User: How does a binder grip a surface that mixes greasy side chains, acidic residues and exposed backbone? That is the problem at this site on the Escherichia coli chaperone modulatory protein CbpM.

The target is: MANVTVTFTITEFCLHTGISEEELNEIVGLGVVEPSEIQETTWVFDDHAAIVVQRAVRLRHELALDWPGIAVALTLMDDIAHLKQENRLLRQRLSRFVAHP

The starting nanobody is: EVQLVESGGGLVQPGGSLTLSCAASGFTFSIYQMAWYRQAPGKKRELVAGITAIGKTKYMDSVKGRFTISRDNAKNSVYLQMNSLRAEDTAVYYCATLRFGRDPVTGEAIGYRLWGQGTLVTVSS

Predicted complex (target, then binder):
């Protein structure tokens, strides 16, 4: 069997992730998650989107933040991860020019 | 009424610059991600650039370094600064956002992309 990407309609996605349809609208507008496809007049989500939203739901409950706060937090966490990776790569490049006593 | 209105299109020479604007009304602009799409004749509409409610941006590869998307929440507006224009950038440019609605009869959720009317950009050789 080929590996098949799991997809969800709006209703299926909300049931799977435990958020309301109104909450889904808000977090799509905030950019927390995006539909993988828009078929005419419906959004389709994949399993990666479900993982992202489930993490966001846990953070929201743990931090007692509203959805805009969670959107900022997730963006900052991603930025930090990116910057840490860049820093590691730059340090590796620099270490090639410096003797290690 | 909910709407997106693009402006700033026109004729420009290769290598030139142009700024597109999109004014939004009828919804709480500041919490929605916004995007610019373009459609050249005979081609599918394609994403050019996007910006989230908190200012995170993304770009198609062919415009990176040449185009800049920005937003001004106080003016309910999103902008596309286009520099180093090429003939291949000729297209109708559309402002867009993702909207959620409900079927008034069934109450079921409907997800769609709201589009502006478009503004034509022509890069003449």
């Amino acid at each position: 069997m080929a590996n098949v990407t799991v997809t969800f309609t709006i209703t299926e996605f909300c049931l799977h992730t435990g958020i309301s349809e109104e909450e889904l609208n808000e977090i799509v507008g905030l950019g927390v998650v995006e539909p993988s496809e828009i078929q005419e007049t419906t959004w389709v989500f994949d399993d990666h989107a479900a993982i992202v939203v489930q993490r966001a739901v846990r953070l929201r409950h743990e931090l007692a933040l509203d959805w805009p706060g969670i959107a900022v937090a997730l963006t900052l966490m991603d930025d930090i991860a990116h910057l840490k990776q860049e820093n590691r790569l730059l340090r590796q490049r620099l270490s090639r020019f410096v003797a290690h006593p | 009424e909910v709407q997106l209105v693009e402006s700033g299109g026109g004729l420009v020479q290769p290598g030139g610059s142009l700024t597109l604007s999109c004014a939004a009304s009828g919804f709480t602009f500041s919490i929605y991600q916004m995007a610019w799409y373009r459609q050249a004749p005979g081609k599918k509409r394609e994403l050019v650039a996007g910006i989230t409610a908190i200012g995170k941006t993304k770009y198609m590869d062919s415009v990176k370094g040449r185009f800049t998307i920005s937003r001004d929440n106080a003016k309910n507006s999103v902008y596309l600064q286009m520099n180093s224009l090429r003939a291949e950038d000729t297209a109708v440019y559309y402002c867009a956002t993702l909207r959620f609605g409900r079927d008034p009869v069934t109450g079921e959720a409907i997800g769609y992309r709201l589009w502006g009317q478009g503004t034509l950009v022509t890069v003449s050789s």

Reply: It needs nonpolar packing, complementary charges and hydrogen-bond partners close together. All structures and outcomes here are computed rather than measured, with each effect coming from a comparison of predicted interfaces. Each trial modifies the template, the best design so far. Numbering is sequential along each chain, not by an antibody scheme.

User: What happens with the binder replacements I54->M in CDR2 and R102->F in CDR3?

Reply: Computed binding goes down sharply. In the template, I54 rests against target V72, and R102 forms salt bridges with target E21 and E22. The variant has no reliable placement. Losing a positive charge beside two acids may hurt, but the replacements cannot be separated.

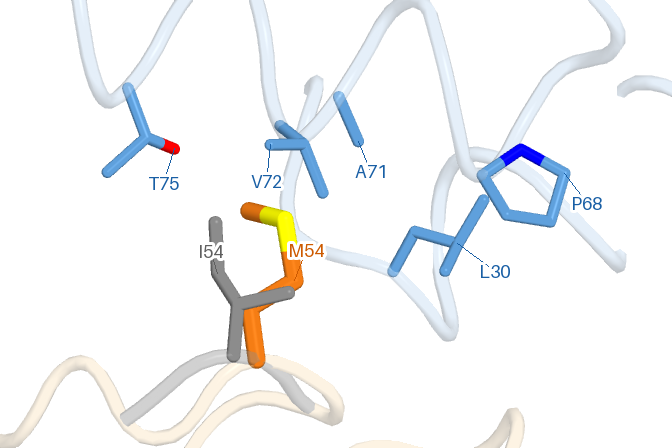
I54->M near target L30 and V72, with the old side chain gray, the new one orange and target residues blue. Here and below, any dashes link polar atoms that lie close in one sampled model; the discussion ignores those that don't recur across predictions.

User: And R102->H with R113->W, both in CDR3?

Reply: Computed binding holds steady. H102 trades the salt bridges for a hydrogen bond to target E21. W113 keeps arginine's contact with target I38, bonds to its backbone and reaches Q39. Binder L98 and G111 lose contacts, so gains and losses may cancel.

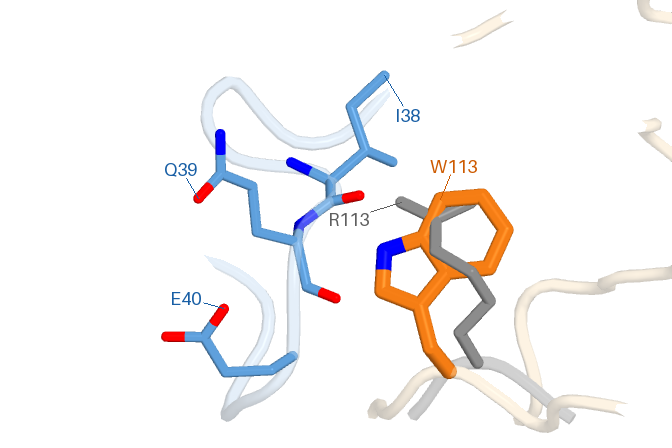
R113->W beside target I38, Q39 and E40.

User: What about A53->N in CDR2 with G111->W in CDR3?

Reply: The modelled interface deteriorates greatly, leaving no dependable pose. Originally, A53 touches target L30, while G111 pairs its backbone with those of target T41 and T42. Such a close approach plausibly leaves no room for tryptophan, though N53 may contribute.

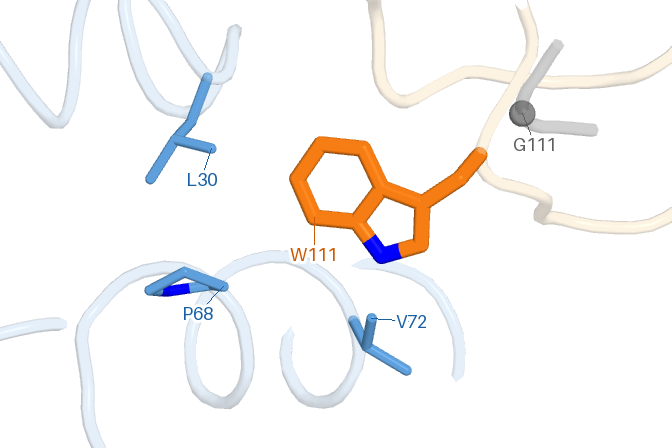
G111->W with target L30, P68 and V72, the old binder overlaid on the new pose.

User: How do A109->H and R113->L fare in CDR3?

Reply: Computed binding goes down steeply. The small A109 sits against target I10 and E21, and R113 against target I38. The new contacts are uncertain, so crowding by histidine is only a possibility.

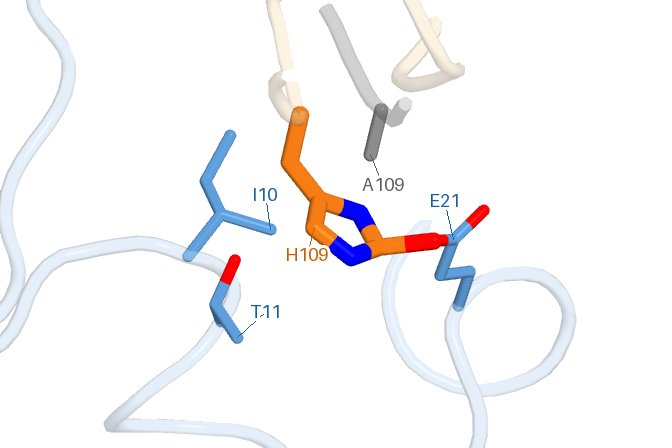
A109->H near target I10, T11 and E21.

User: What does R102->H do alone?

Reply: The modelled interface is about as good as before. A hydrogen bond to target E21 again replaces the salt bridges to E21 and E22. A polar partner apparently suffices here, but the template keeps arginine.

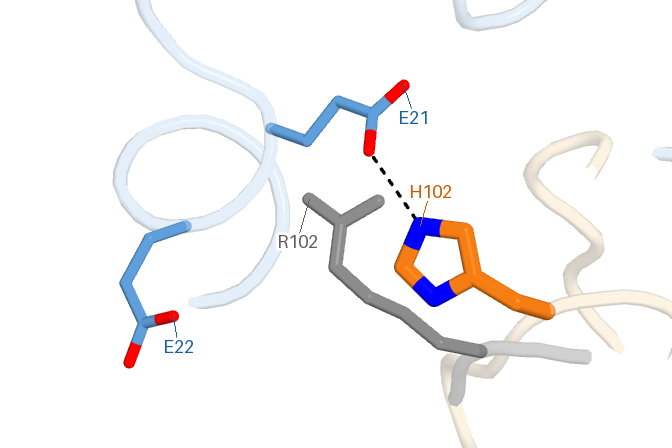
R102->H beside target E21 and E22.

User: What of I54->H with K56->R in CDR2?

Reply: Computed binding goes down. I54 and K56 originally lie against V72 and T75 on a target helix, whereas the variant cannot be placed with confidence. Polar histidine may suit valine less well than isoleucine does, although this pair cannot establish that.

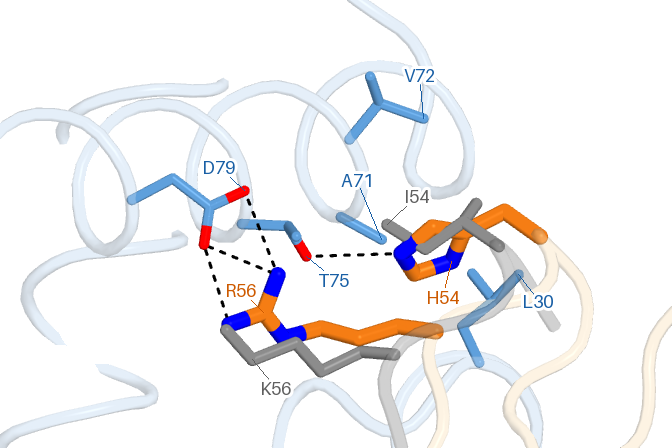
I54->H and K56->R near target V72, T75 and D79.

User: And Q33->N in CDR1?

Reply: The modelled interface deteriorates severely. Q33 hydrogen-bonds to the backbone of target V28 and pairs its own backbone with that of G29. Asparagine offers the same amide on a shorter arm, yet yields no convincing pose, suggesting that hydrogen-bond geometry matters here.

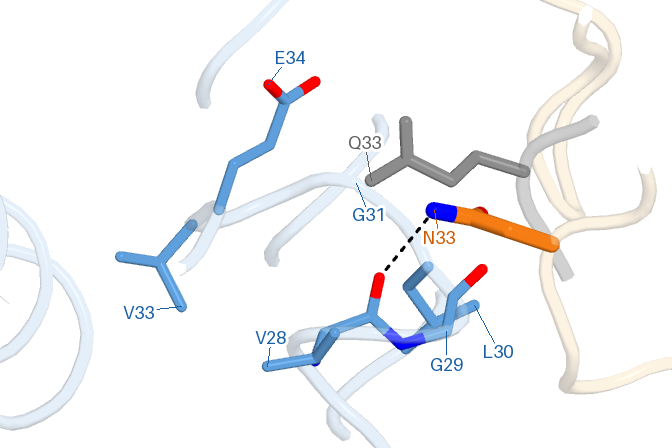
Q33->N near target V28, G29 and E34.

User: What about Q33->T together with CDR3's F100->Q?

Reply: Computed binding is essentially unchanged. T33 bonds to the backbones of target V28 and G29, so shortness alone seems not to explain asparagine's result. F100 covers target I10, E21, N25 and W43; Q100 keeps the last two and bonds to N25's backbone. Binder Y32 also engages N25, perhaps offsetting the lost packing.

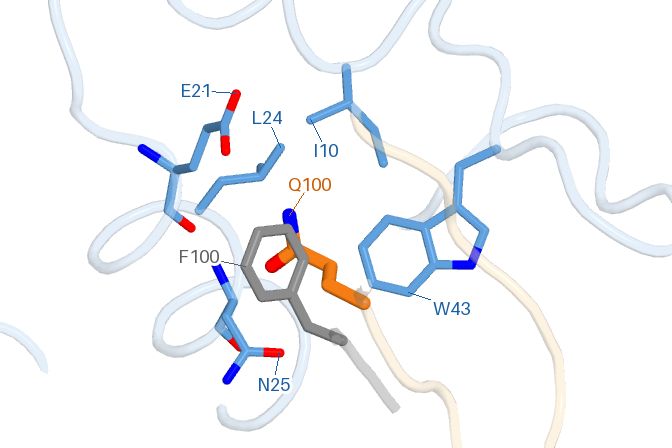
F100->Q among target I10, N25 and W43.

User: How about F100->L with R113->N?

Reply: There is no appreciable change in computed binding. Leucine keeps phenylalanine's neighbours and adds a hydrogen bond from its backbone to target N25, so an aromatic ring looks dispensable. N113 only grazes target I38, which arginine leans on, and binder K56 loses target T75.

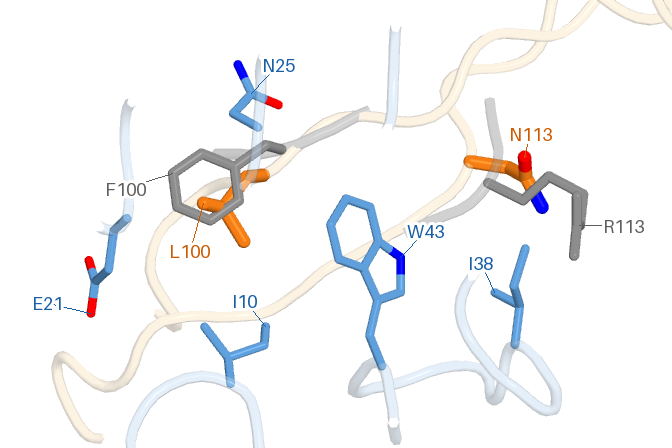
F100->L and R113->N with target N25, I38 and W43.

User: And I110->K with R113->I, in CDR3?

Reply: The modelled interface deteriorates slightly. K110 touches target T41 as isoleucine does, but I113 has no lasting contact in place of target I38. Binder A109 also loses target I10, and G111 its bond to target T42. These losses may outweigh new contacts from binder I31 and Y32.

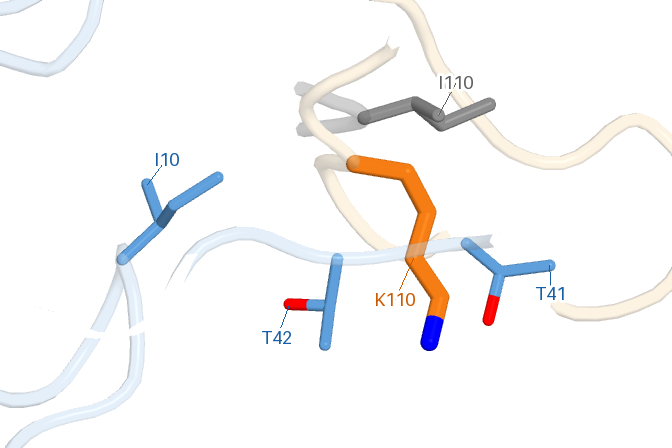
I110->K near target T41 and T42.

User: What follows from Q33->R with CDR2's T52->N?

Reply: Computed binding goes down, and the pose becomes uncertain. T52 only skims target L30 and G31, whereas Q33 bonds to the target backbone. A long, charged arginine may fit that spot poorly, but neither replacement is isolated.

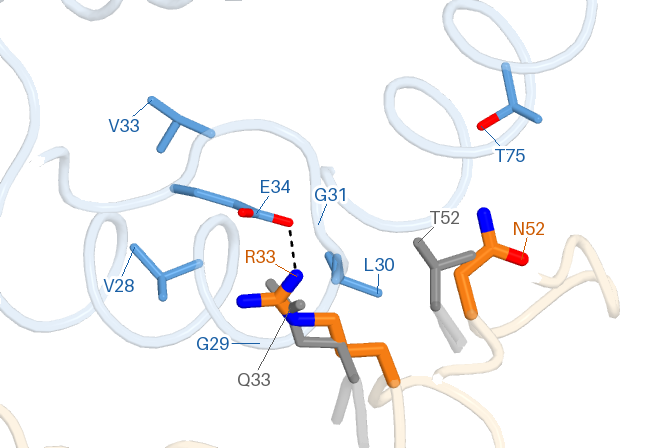
Q33->R and T52->N near target V28, G29, L30 and G31.

User: What about T52->L with F100->L?

Reply: The modelled interface deteriorates. L52, like threonine, only brushes the target, while L100 keeps most of phenylalanine's neighbours. Despite new polar contacts elsewhere, binder K58 loses its salt bridge to target E34, and binder A109 and G111 also shed contacts. Since L100 is tolerated alongside N113, suspicion falls on the bulkier L52.

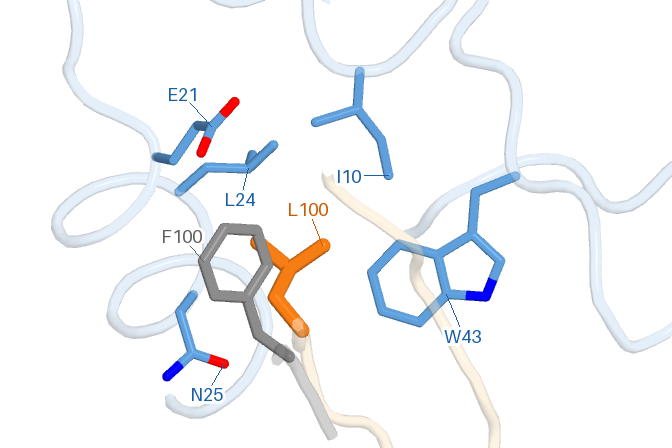
F100->L among target I10, L24, N25 and W43.

User: And Y32->L in CDR1 with G111->L?

Reply: Computed binding goes far down, with no trustworthy pose. Y32 starts with only faint contact to target N25 and G29, while G111 bonds to the target loop. This trial and the tryptophan one both enlarge G111 and fare badly, suggesting a need for glycine, though each includes another replacement.

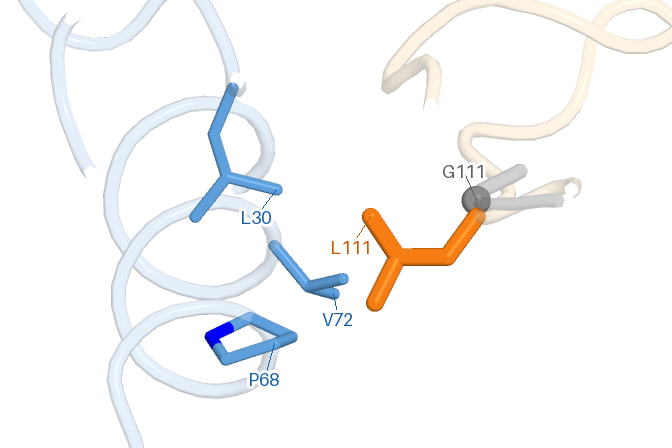
G111->L with target L30, P68 and V72, the old binder overlaid on the new pose.

User: How do A53->M and K56->N fare?

Reply: The modelled interface deteriorates. In the template, A53 meets target L30 and K56 lies along target T75; the variant has no settled pose. Methionine may be too large, or asparagine too short, but the contacts cannot tell which.

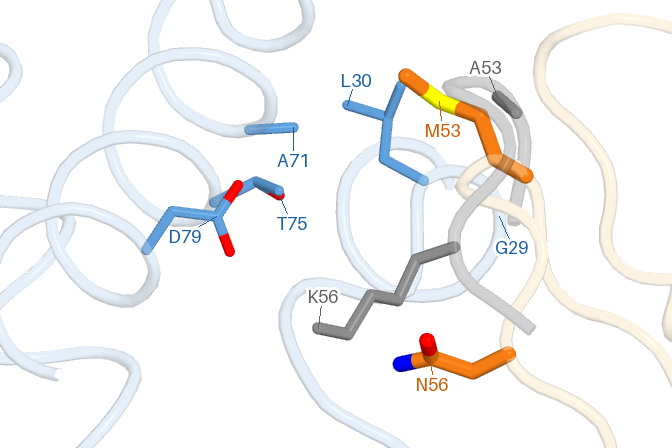
A53->M and K56->N near target L30, T75 and D79.

User: What does K56->R do alone?

Reply: Computed binding goes up. Arginine keeps lysine's contact with target T75 and adds a salt bridge to target D79, probably because its broad charged tip reaches farther. R56 enters the template. This also points to H54 as the likely liability in the earlier pair.

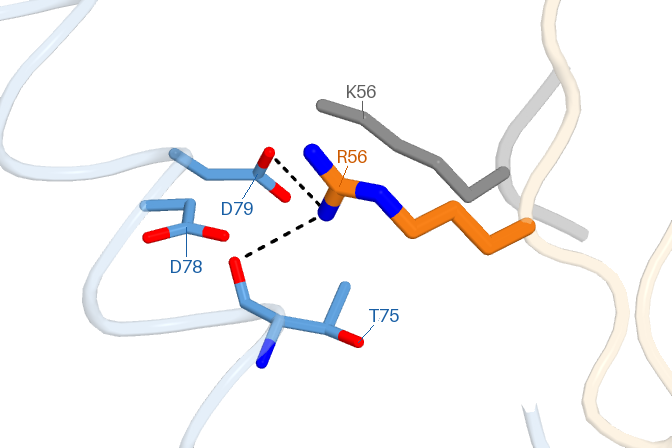
K56->R beside target T75, D78 and D79.

User: And Y32->L by itself?

Reply: Computed binding stays level with the R56 template. Tyrosine lightly touches target N25 and G29; leucine brushes only G29. This tolerance makes L111 the likelier cause of the earlier drop. Y32 stays.

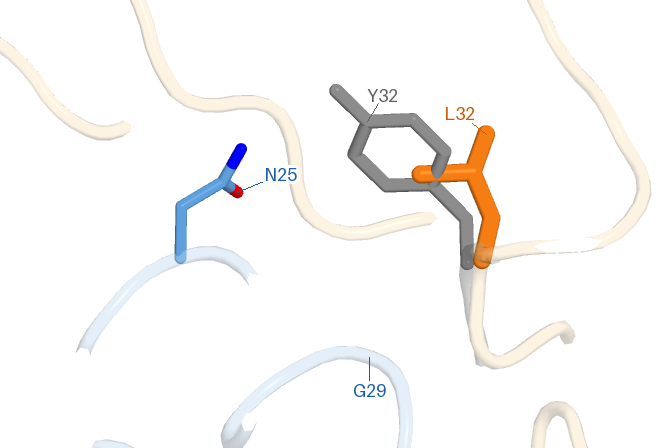
Y32->L beside target N25 and G29.

User: What about R99->Y with F100->L, in CDR3?

Reply: The modelled interface improves greatly. Y99, like arginine, hardly meets target W43, and L100 keeps only target N25 and W43 of phenylalanine's neighbours, so these contacts do not explain the gain. Elsewhere, binder Y32 now hydrogen-bonds to target N25 and binder Q33 to target E34, while binder I54, G111 and R113 shed contacts. The loops may settle differently. Both replacements join the template, with neither credited alone.

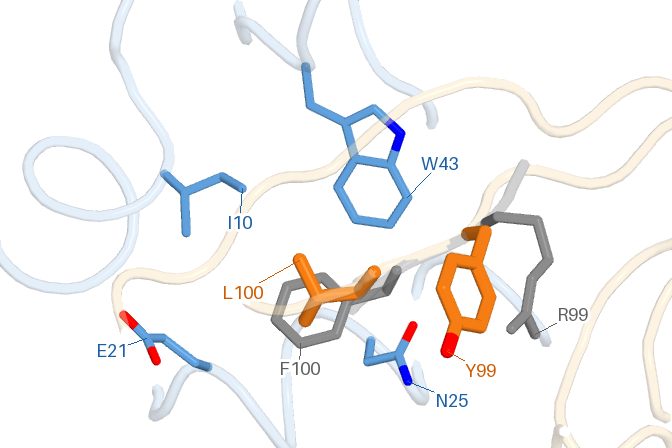
F100->L and R99->Y near target I10, E21, N25 and W43.

User: And R56->Q with L100->M?

Reply: Computed binding goes up slightly. Q56 hydrogen-bonds to target T75, which arginine merely rests against in this template. M100 keeps leucine's contacts and adds target I10, E21 and L24, perhaps because its flexible chain fills the patch better, although binder Y112 loses a bond to target W43. Either replacement could be responsible, and both are kept.

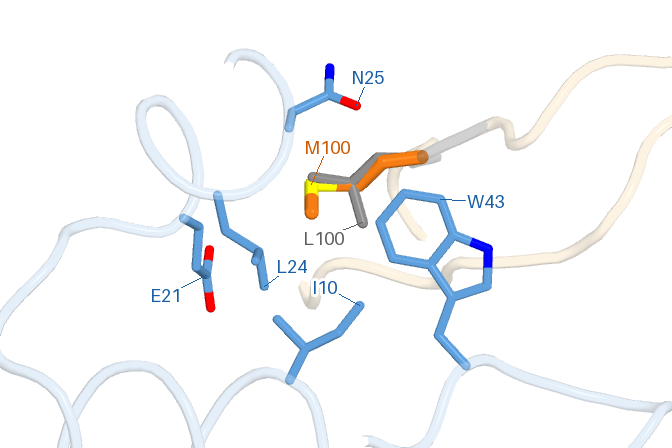
L100->M among target I10, E21, L24, N25 and W43.

User: Which design comes out best, and what does this target want?

Reply: The best design carries K56->Q, R99->Y and F100->M. Its interface is confidently predicted, and its computed binding is far above that of the start.

Its sequence is: EVQLVESGGGLVQPGGSLTLSCAASGFTFSIYQMAWYRQAPGKKRELVAGITAIGQTKYMDSVKGRFTISRDNAKNSVYLQMNSLRAEDTAVYYCATLYMGRDPVTGEAIGYRLWGQGTLVTVSS

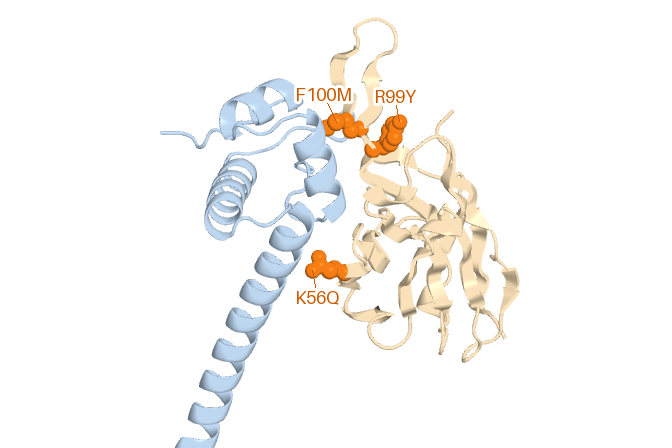
The final complex, with the target pale blue, the binder pale orange and side chains that differ from the start as orange spheres.

The predictions favor a flexible nonpolar side chain at binder position 100, against target I10, L24 and W43, with L98 packing nearby and tyrosine at 99. They favor polar partners around that patch: Y32 for target N25, Q33 for the backbone of target V28 and G29, K58 for target E34, and arginine or histidine at 102 for target E21. At 56, a long polar side chain, arginine or glutamine, suits the helix around target T75.

They also favor keeping A53, A109 and especially G111 small, and I54 nonpolar, although that evidence comes from paired replacements. They disfavor asparagine at 33 most directly, and probably arginine there or extra bulk at 52.